Nanobody variants against Hungatella HPr

A glutamate stands out on one β-sheet face of the phosphocarrier protein HPr from Hungatella, its negative charge set beside methionines and isoleucines. This face is the target of a 126-residue nanobody.

Target sequence: MQMARTRLLEDLHARPAIRFSKICSGFQSEVKIITENGSVLDGKNFIELLGKYAKKGQEIIVISEGKDEREALQAAMAFLKGE

Starting nanobody: QVQLQESGGGLVQAGGSLRLSCAASGGTSRIFVMAWFRQAPGKAREFAAGISWVTGRTDYEDSVKGRFTISRDNAKNTMYLQMNSLKPEDTAVYYCAAQANPGYVRYEDESDYNYWGKGTQVTVSS

All structures and outcomes here are computed, with each change judged by how a modelled interface scores and nothing measured. Numbering runs sequentially along each chain, without an antibody scheme.

In the starting model, the nanobody's CDR1 loop covers target Ile34, Ile61 and Ile63, and CDR2 meets Lys32, Ile63 and Glu65. CDR3 pairs backbone to backbone with target Met1 and Met3 and also reaches Glu65. Every change is in the nanobody, and each variant is compared with the working design, the best so far.

1. What do p.Val54Gly and p.Arg57Leu in CDR2 do alongside p.Tyr107Asp in CDR3? Prediction: a loss, with no reliable placement on the target. Val54 rests against target Lys32 and Ile63, and glycine has no side chain to fill that space. Arg57 and Tyr107 both meet target Glu65, which an aspartate could repel. Any of these may contribute.

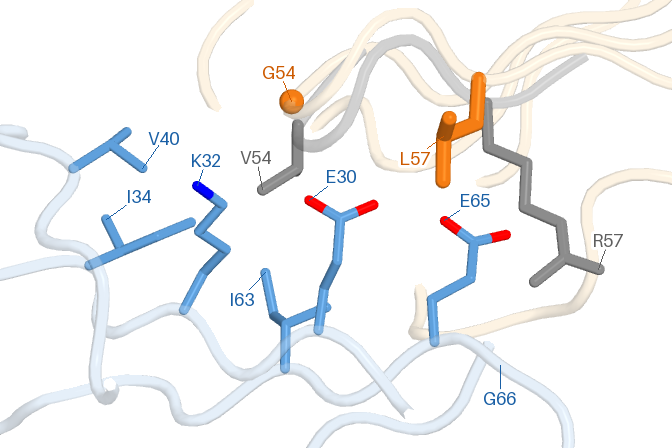
p.Arg57Leu and p.Val54Gly overlaid on the earlier pose near target Lys32, Ile63 and Glu65, with old side chains gray, new ones orange and target residues blue. Each close-up shows one of several predicted models, with close polar atoms joined by dashes; the text counts only contacts that most of the models share.

2. How do p.Arg30Ile in CDR1 and p.Asn101Glu in CDR3 fare? Prediction: the pair scores above the starting nanobody and becomes the working design. Ile30 gives up arginine's hydrogen bond to the target Gly38 backbone but stays against Ile34, a plausible hydrophobic match. Position 101 only grazes target Met3 either way. The credit cannot be divided.

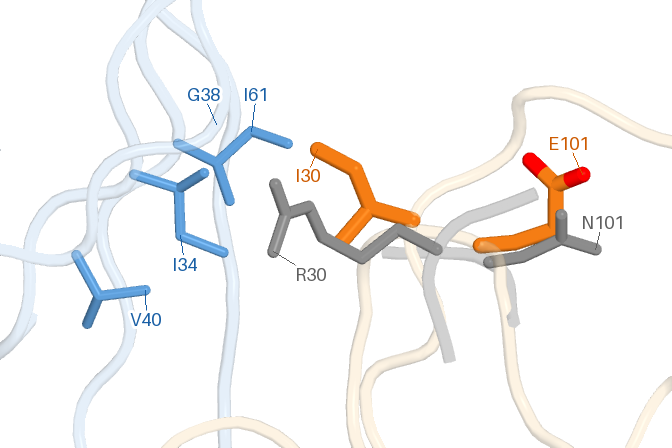
p.Arg30Ile and p.Asn101Glu with target Ile34, Gly38, Val40 and Ile61.

3. What happens with p.Val54Asp alone? Prediction: a large loss. The model no longer settles on a binding pose. Valine lies against target Lys32 and Ile63, and shielding a carboxylate from water beside the isoleucine probably costs more than the lysine's charge can repay.

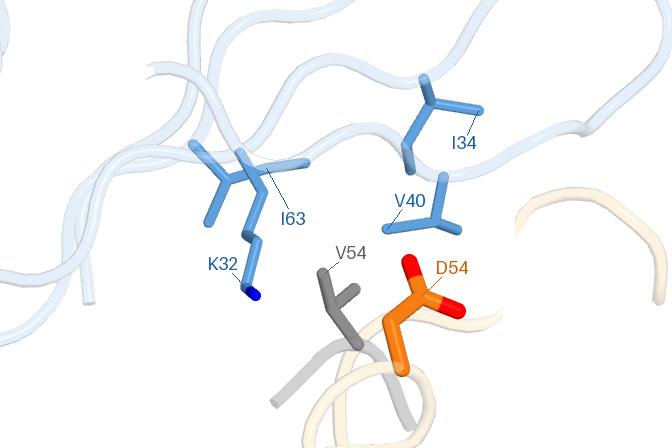
p.Val54Asp overlaid on the earlier pose, by target Lys32 and Ile63.

4. What does p.Pro102Val do in CDR3? Prediction: it scores far above the working design and is carried forward. Proline contacts only target Arg5, whereas valine also reaches Met3 and Ile61, and the nanobody's Tyr107 now leans on target Glu65. The branched side chain probably fills the hydrophobic surface better.

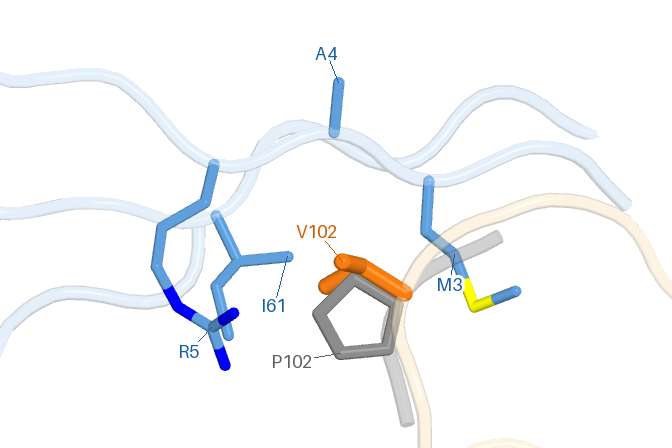
p.Pro102Val with target Met3, Ala4, Arg5 and Ile61.

5. Does p.Glu108Tyr in CDR3 make a difference? Prediction: essentially none, so Glu108 stays. Neither side chain touches the target consistently, which may explain why trading a charge for a ring matters so little.

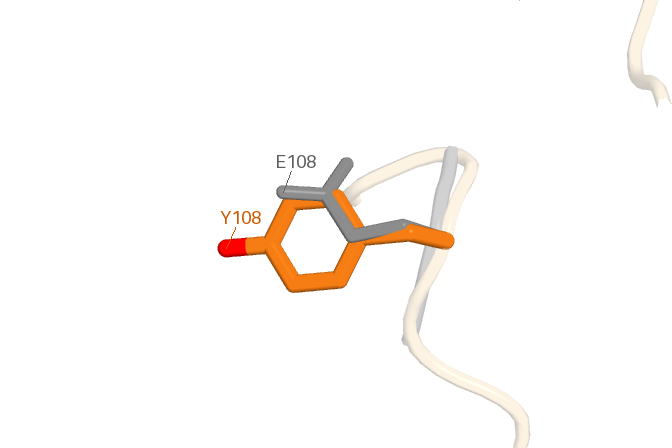
p.Glu108Tyr, with no target residue close enough to draw.

6. What follows from p.Phe32Asn in CDR1 with p.Arg57Lys? Prediction: a large loss, leaving the placement uncertain. Phe32 spans target Met3, Ile61 and Ile63, a greasy patch that small, polar asparagine would cover poorly. Lysine keeps Arg57's charge for target Glu65, so the missing ring is the likelier cause, though it is not isolated.

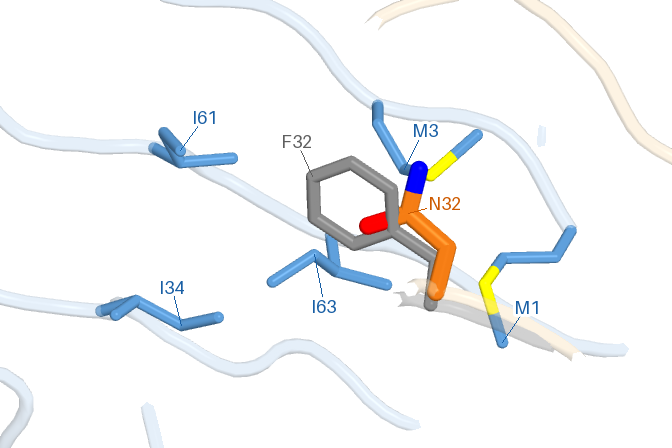
p.Phe32Asn overlaid on the earlier pose, by target Met3, Ile61 and Ile63.

7. How does p.Tyr107Leu compare? Prediction: it scores below the working design. Tyrosine both leans on and hydrogen-bonds to target Glu65, while leucine, shorter and without a hydroxyl, makes no lasting contact. The nanobody's Thr55 moves against Glu65, apparently without making up the difference.

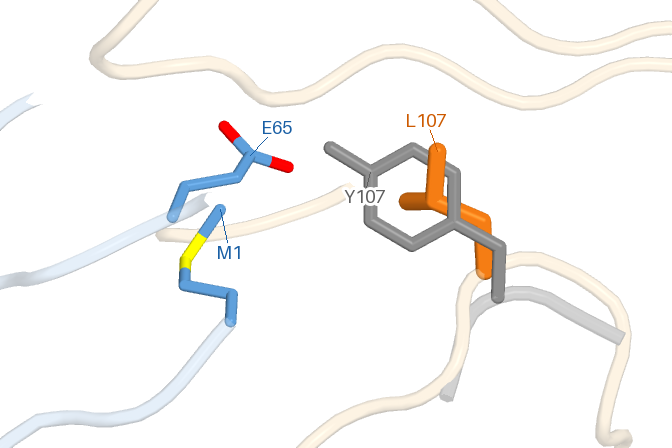
p.Tyr107Leu with target Met1 and Glu65.

8. What comes of p.Glu101Pro, p.Val102Ile and p.Tyr107Phe, all in CDR3? Prediction: the trio is expected to diminish binding sharply, and no dependable pose emerges. Proline could constrain the loop, isoleucine could crowd valine's seat among target Met3, Arg5 and Ile61, and phenylalanine lacks the hydroxyl for target Glu65. Their effects cannot be separated.

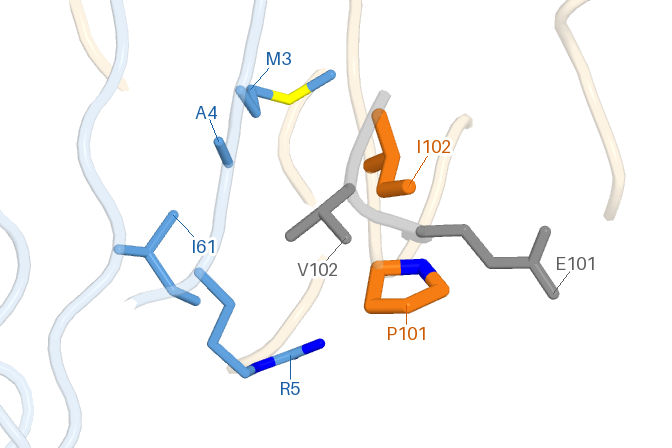
p.Val102Ile and p.Glu101Pro overlaid on the earlier pose, by target Met3, Arg5 and Ile61.

9. And p.Ser52Ala in CDR2 with p.Tyr104Leu and p.Tyr107Glu in CDR3? Prediction: a loss. Ala52 still brushes target Met1 but no longer Glu65, and Leu104 keeps tyrosine's contact with target Gln2. Glu107 replaces a hydrogen bond to Glu65 with a nearby like charge, a likely penalty. In CDR2, Thr55 loses its contact with target Glu30 and its bond to Glu65, while Val54 trades target Lys32 for Ile34 and Val40.

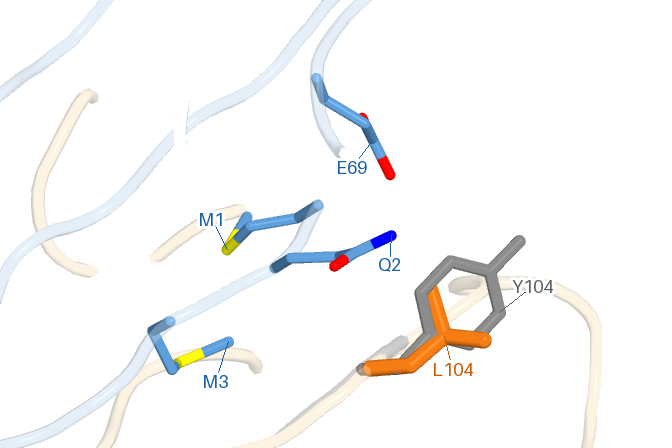
p.Tyr104Leu with target Met1, Gln2, Met3 and Glu69.

10. What is the effect of p.Ser52Arg plus p.Thr55Glu in CDR2? Prediction: the variant scores far below the working design and cannot be placed reliably. Thr55 hydrogen-bonds to target Glu65 beside Glu30, so glutamate would add an acid among acids. Arginine may also be too bulky where Ser52 skims target Met1 and Glu65.

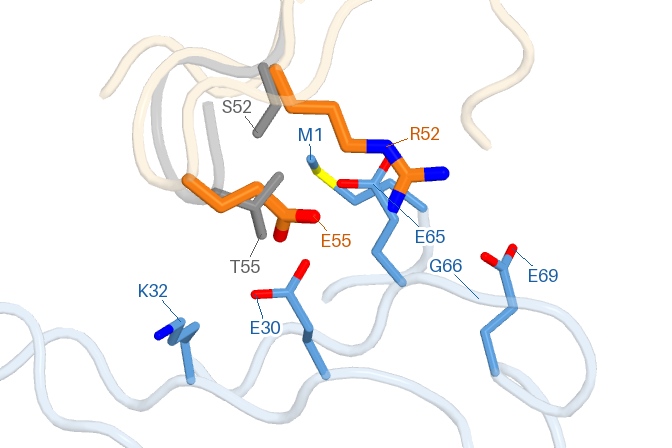
p.Thr55Glu and p.Ser52Arg overlaid on the earlier pose, by target Met1, Glu30 and Glu65.

11. How does p.Glu101Tyr combine with p.Tyr104Leu? Prediction: a large loss, with the pose left in doubt. Glu101 only grazes target Met3, and Tyr104 lies against target Gln2. Leucine keeps that Gln2 contact in variant 9, so the new ring at 101 is a suspect, but the contacts do not settle it.

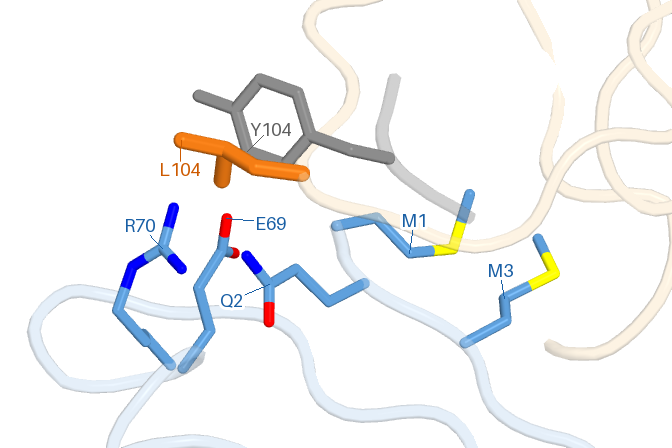
p.Tyr104Leu with target Met1, Gln2, Met3, Glu69 and Arg70.

12. What about p.Thr28Asn in CDR1 with p.Trp53Leu and p.Thr58Lys in CDR2? Prediction: a gain, and all three enter the working design. None of these positions touches the target consistently, before or after, and the nanobody's Tyr107 stops leaning on target Glu65. The contacts do not explain the gain.

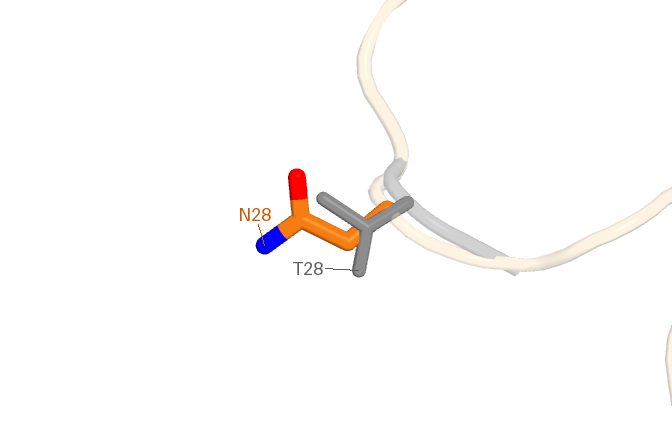
p.Thr28Asn, with no target residue close enough to draw.

13. How do p.Arg57Ile and p.Tyr107Phe fare together? Prediction: they score far below the working design. Ile57 stays against target Glu65 but lacks arginine's positive charge, and Phe107 merely brushes the glutamate that tyrosine hydrogen-bonds to. Stripping polar partners from a carboxylate plausibly accounts for the drop.

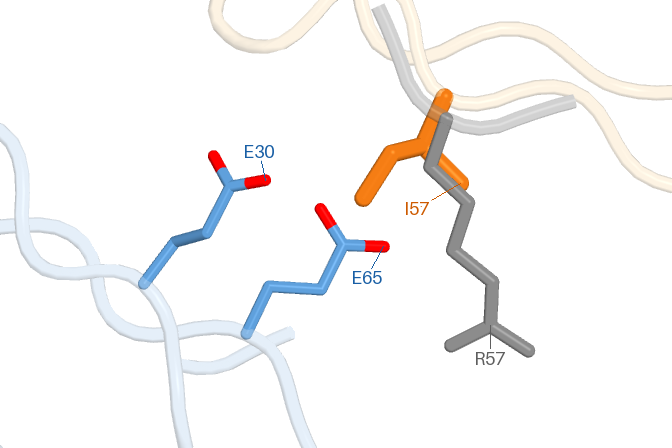
p.Arg57Ile with target Glu30 and Glu65.

14. What does p.Phe32Asp do by itself? Prediction: a large loss, and no stable placement is found. The ring covers target Met3, Ile34 and Ile61, where aspartate would offer a charge and little hydrophobic surface. This supports the reading of variant 6.

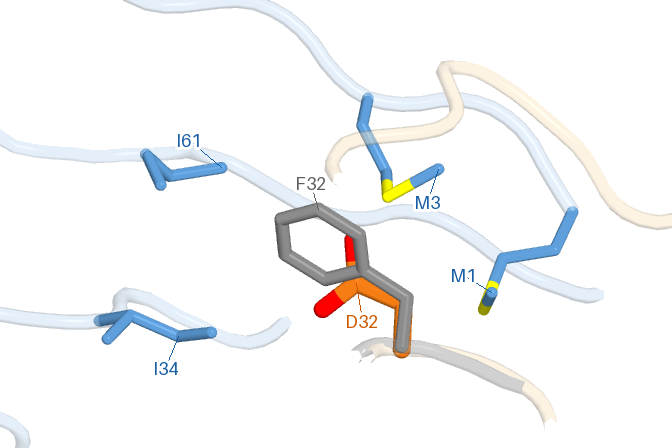
p.Phe32Asp overlaid on the earlier pose, by target Met3, Ile34 and Ile61.

15. What happens with p.Gln99Val in CDR3? Prediction: the change is expected to boost binding, and it is kept. Neither residue makes lasting contact with the target, but the nanobody's Tyr107 leans on target Glu65 again. Valine may act indirectly by shaping the loop.

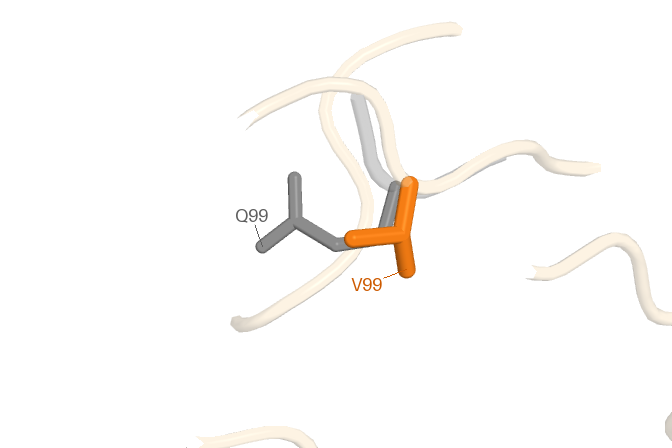
p.Gln99Val, with no target residue close enough to draw.

16. What results from p.Ile30Phe, p.Phe32Tyr and p.Ser52Thr? Prediction: a large loss. Phe30 still meets target Ile34, Tyr32 adds target Ile63 to phenylalanine's contacts, and Thr52 presses closer to target Met1 and Glu65, hydrogen-bonding to the latter. However, the nanobody's Val102 loses target Arg5, and Tyr107 no longer leans on Glu65. The added bulk may unseat CDR3.

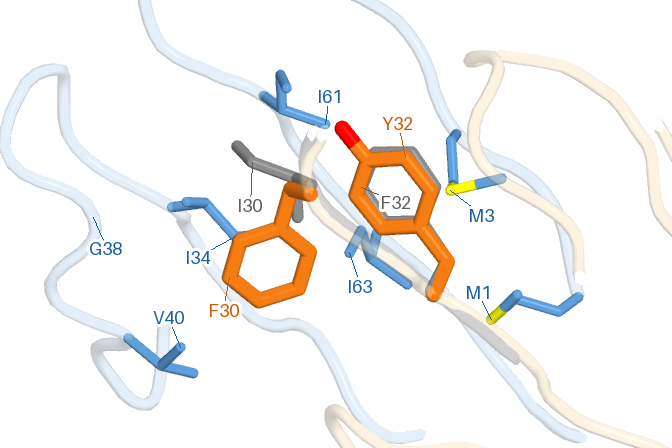
p.Phe32Tyr and p.Ile30Phe with target Met3, Ile34, Ile61 and Ile63.

17. How does p.Ser52Asp fare with p.Thr55Leu? Prediction: this pair scores far below the working design. Asp52 presses on target Met1 and brings a like charge near Glu65, while Leu55 touches target Lys32 and Glu65 without threonine's hydrogen bond. Those likely costs seem to outweigh the nanobody's new Arg57 salt bridge to Glu65 and Phe32 contact with target Ile63.

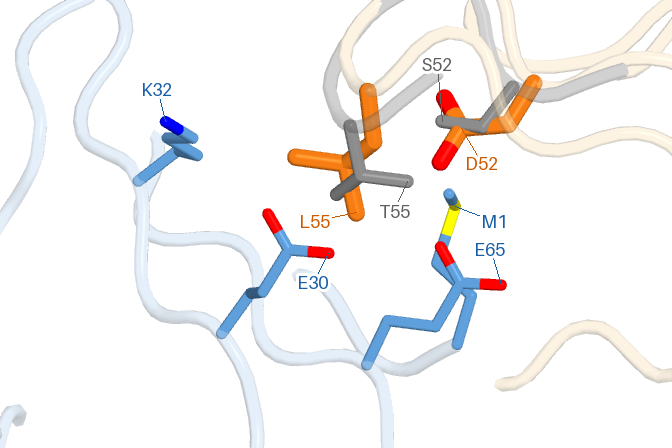
p.Thr55Leu and p.Ser52Asp with target Met1, Lys32 and Glu65.

18. What does p.Val54Leu do? Prediction: a loss, though milder than aspartate's in variant 3. Leucine keeps target Ile63 but exchanges Lys32 for Ile34. Both side chains are hydrophobic, so valine's compact shape probably matters too.

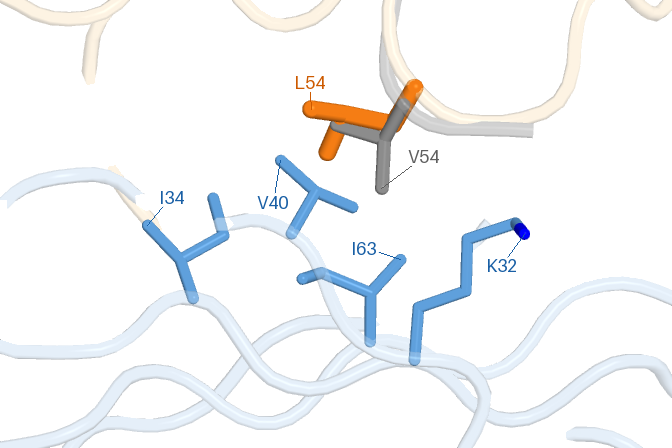
p.Val54Leu with target Lys32, Ile34, Val40 and Ile63.

19. What follows from p.Thr55Glu with p.Gly103Ala and p.Val105Ile in CDR3? Prediction: a large loss, without a trustworthy pose. Glutamate again replaces a hydrogen-bond donor to target Glu65 with a like charge. Gly103 and Val105 bond through their backbones to target Met3 and Met1, respectively, and larger side chains might disturb that pairing. No single change can be blamed.

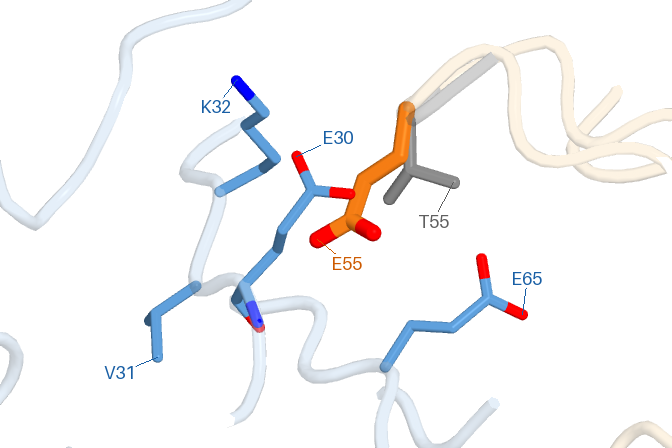
p.Thr55Glu overlaid on the earlier pose, by target Glu30, Lys32 and Glu65.

The best design overall is variant 15, which scores far above the start and has a confidently modelled interface. It carries p.Thr28Asn, p.Arg30Ile, p.Trp53Leu, p.Thr58Lys, p.Gln99Val, p.Asn101Glu and p.Pro102Val.

Final nanobody: QVQLQESGGGLVQAGGSLRLSCAASGGNSIIFVMAWFRQAPGKAREFAAGISLVTGRKDYEDSVKGRFTISRDNAKNTMYLQMNSLKPEDTAVYYCAAVAEVGYVRYEDESDYNYWGKGTQVTVSS

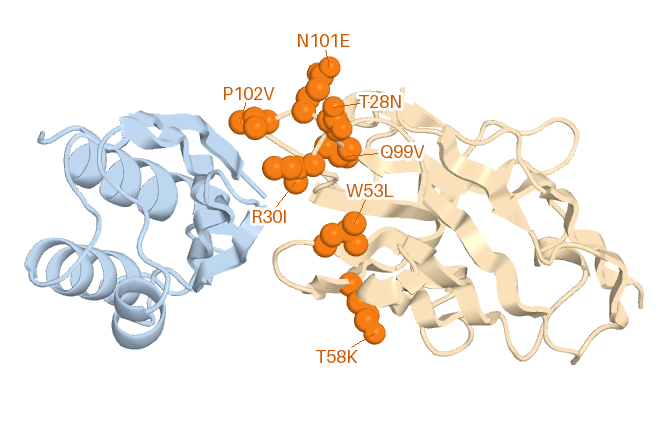
The whole final complex, with the target pale blue, the nanobody pale orange and side chains that differ from the start as orange spheres.

For this target, the predictions favor well-fitted hydrophobic side chains over the apolar part of the sheet. Nanobody Phe32 covers target Met3, Ile34 and Ile61, with Ile30 alongside, and Val54 fits against target Lys32 and Ile63. Val102, the largest isolated gain, meets target Met3, Ala4, Arg5 and Ile61.

Around target Glu65, they favor polar partners: hydroxyls from nanobody Thr55 and Tyr107, with Arg57 nearby. Gly103 and Val105 maintain the backbone pairing with the start of the target chain, though neither is varied alone.

The predictions argue against acids at nanobody positions 32 and 54, a longer side chain at 54, and leucine in place of Tyr107. On evidence from combined changes only, they also disfavor acids at 52, 55 and 107, near target Glu65, and added bulk at 30, 32 and 52 together.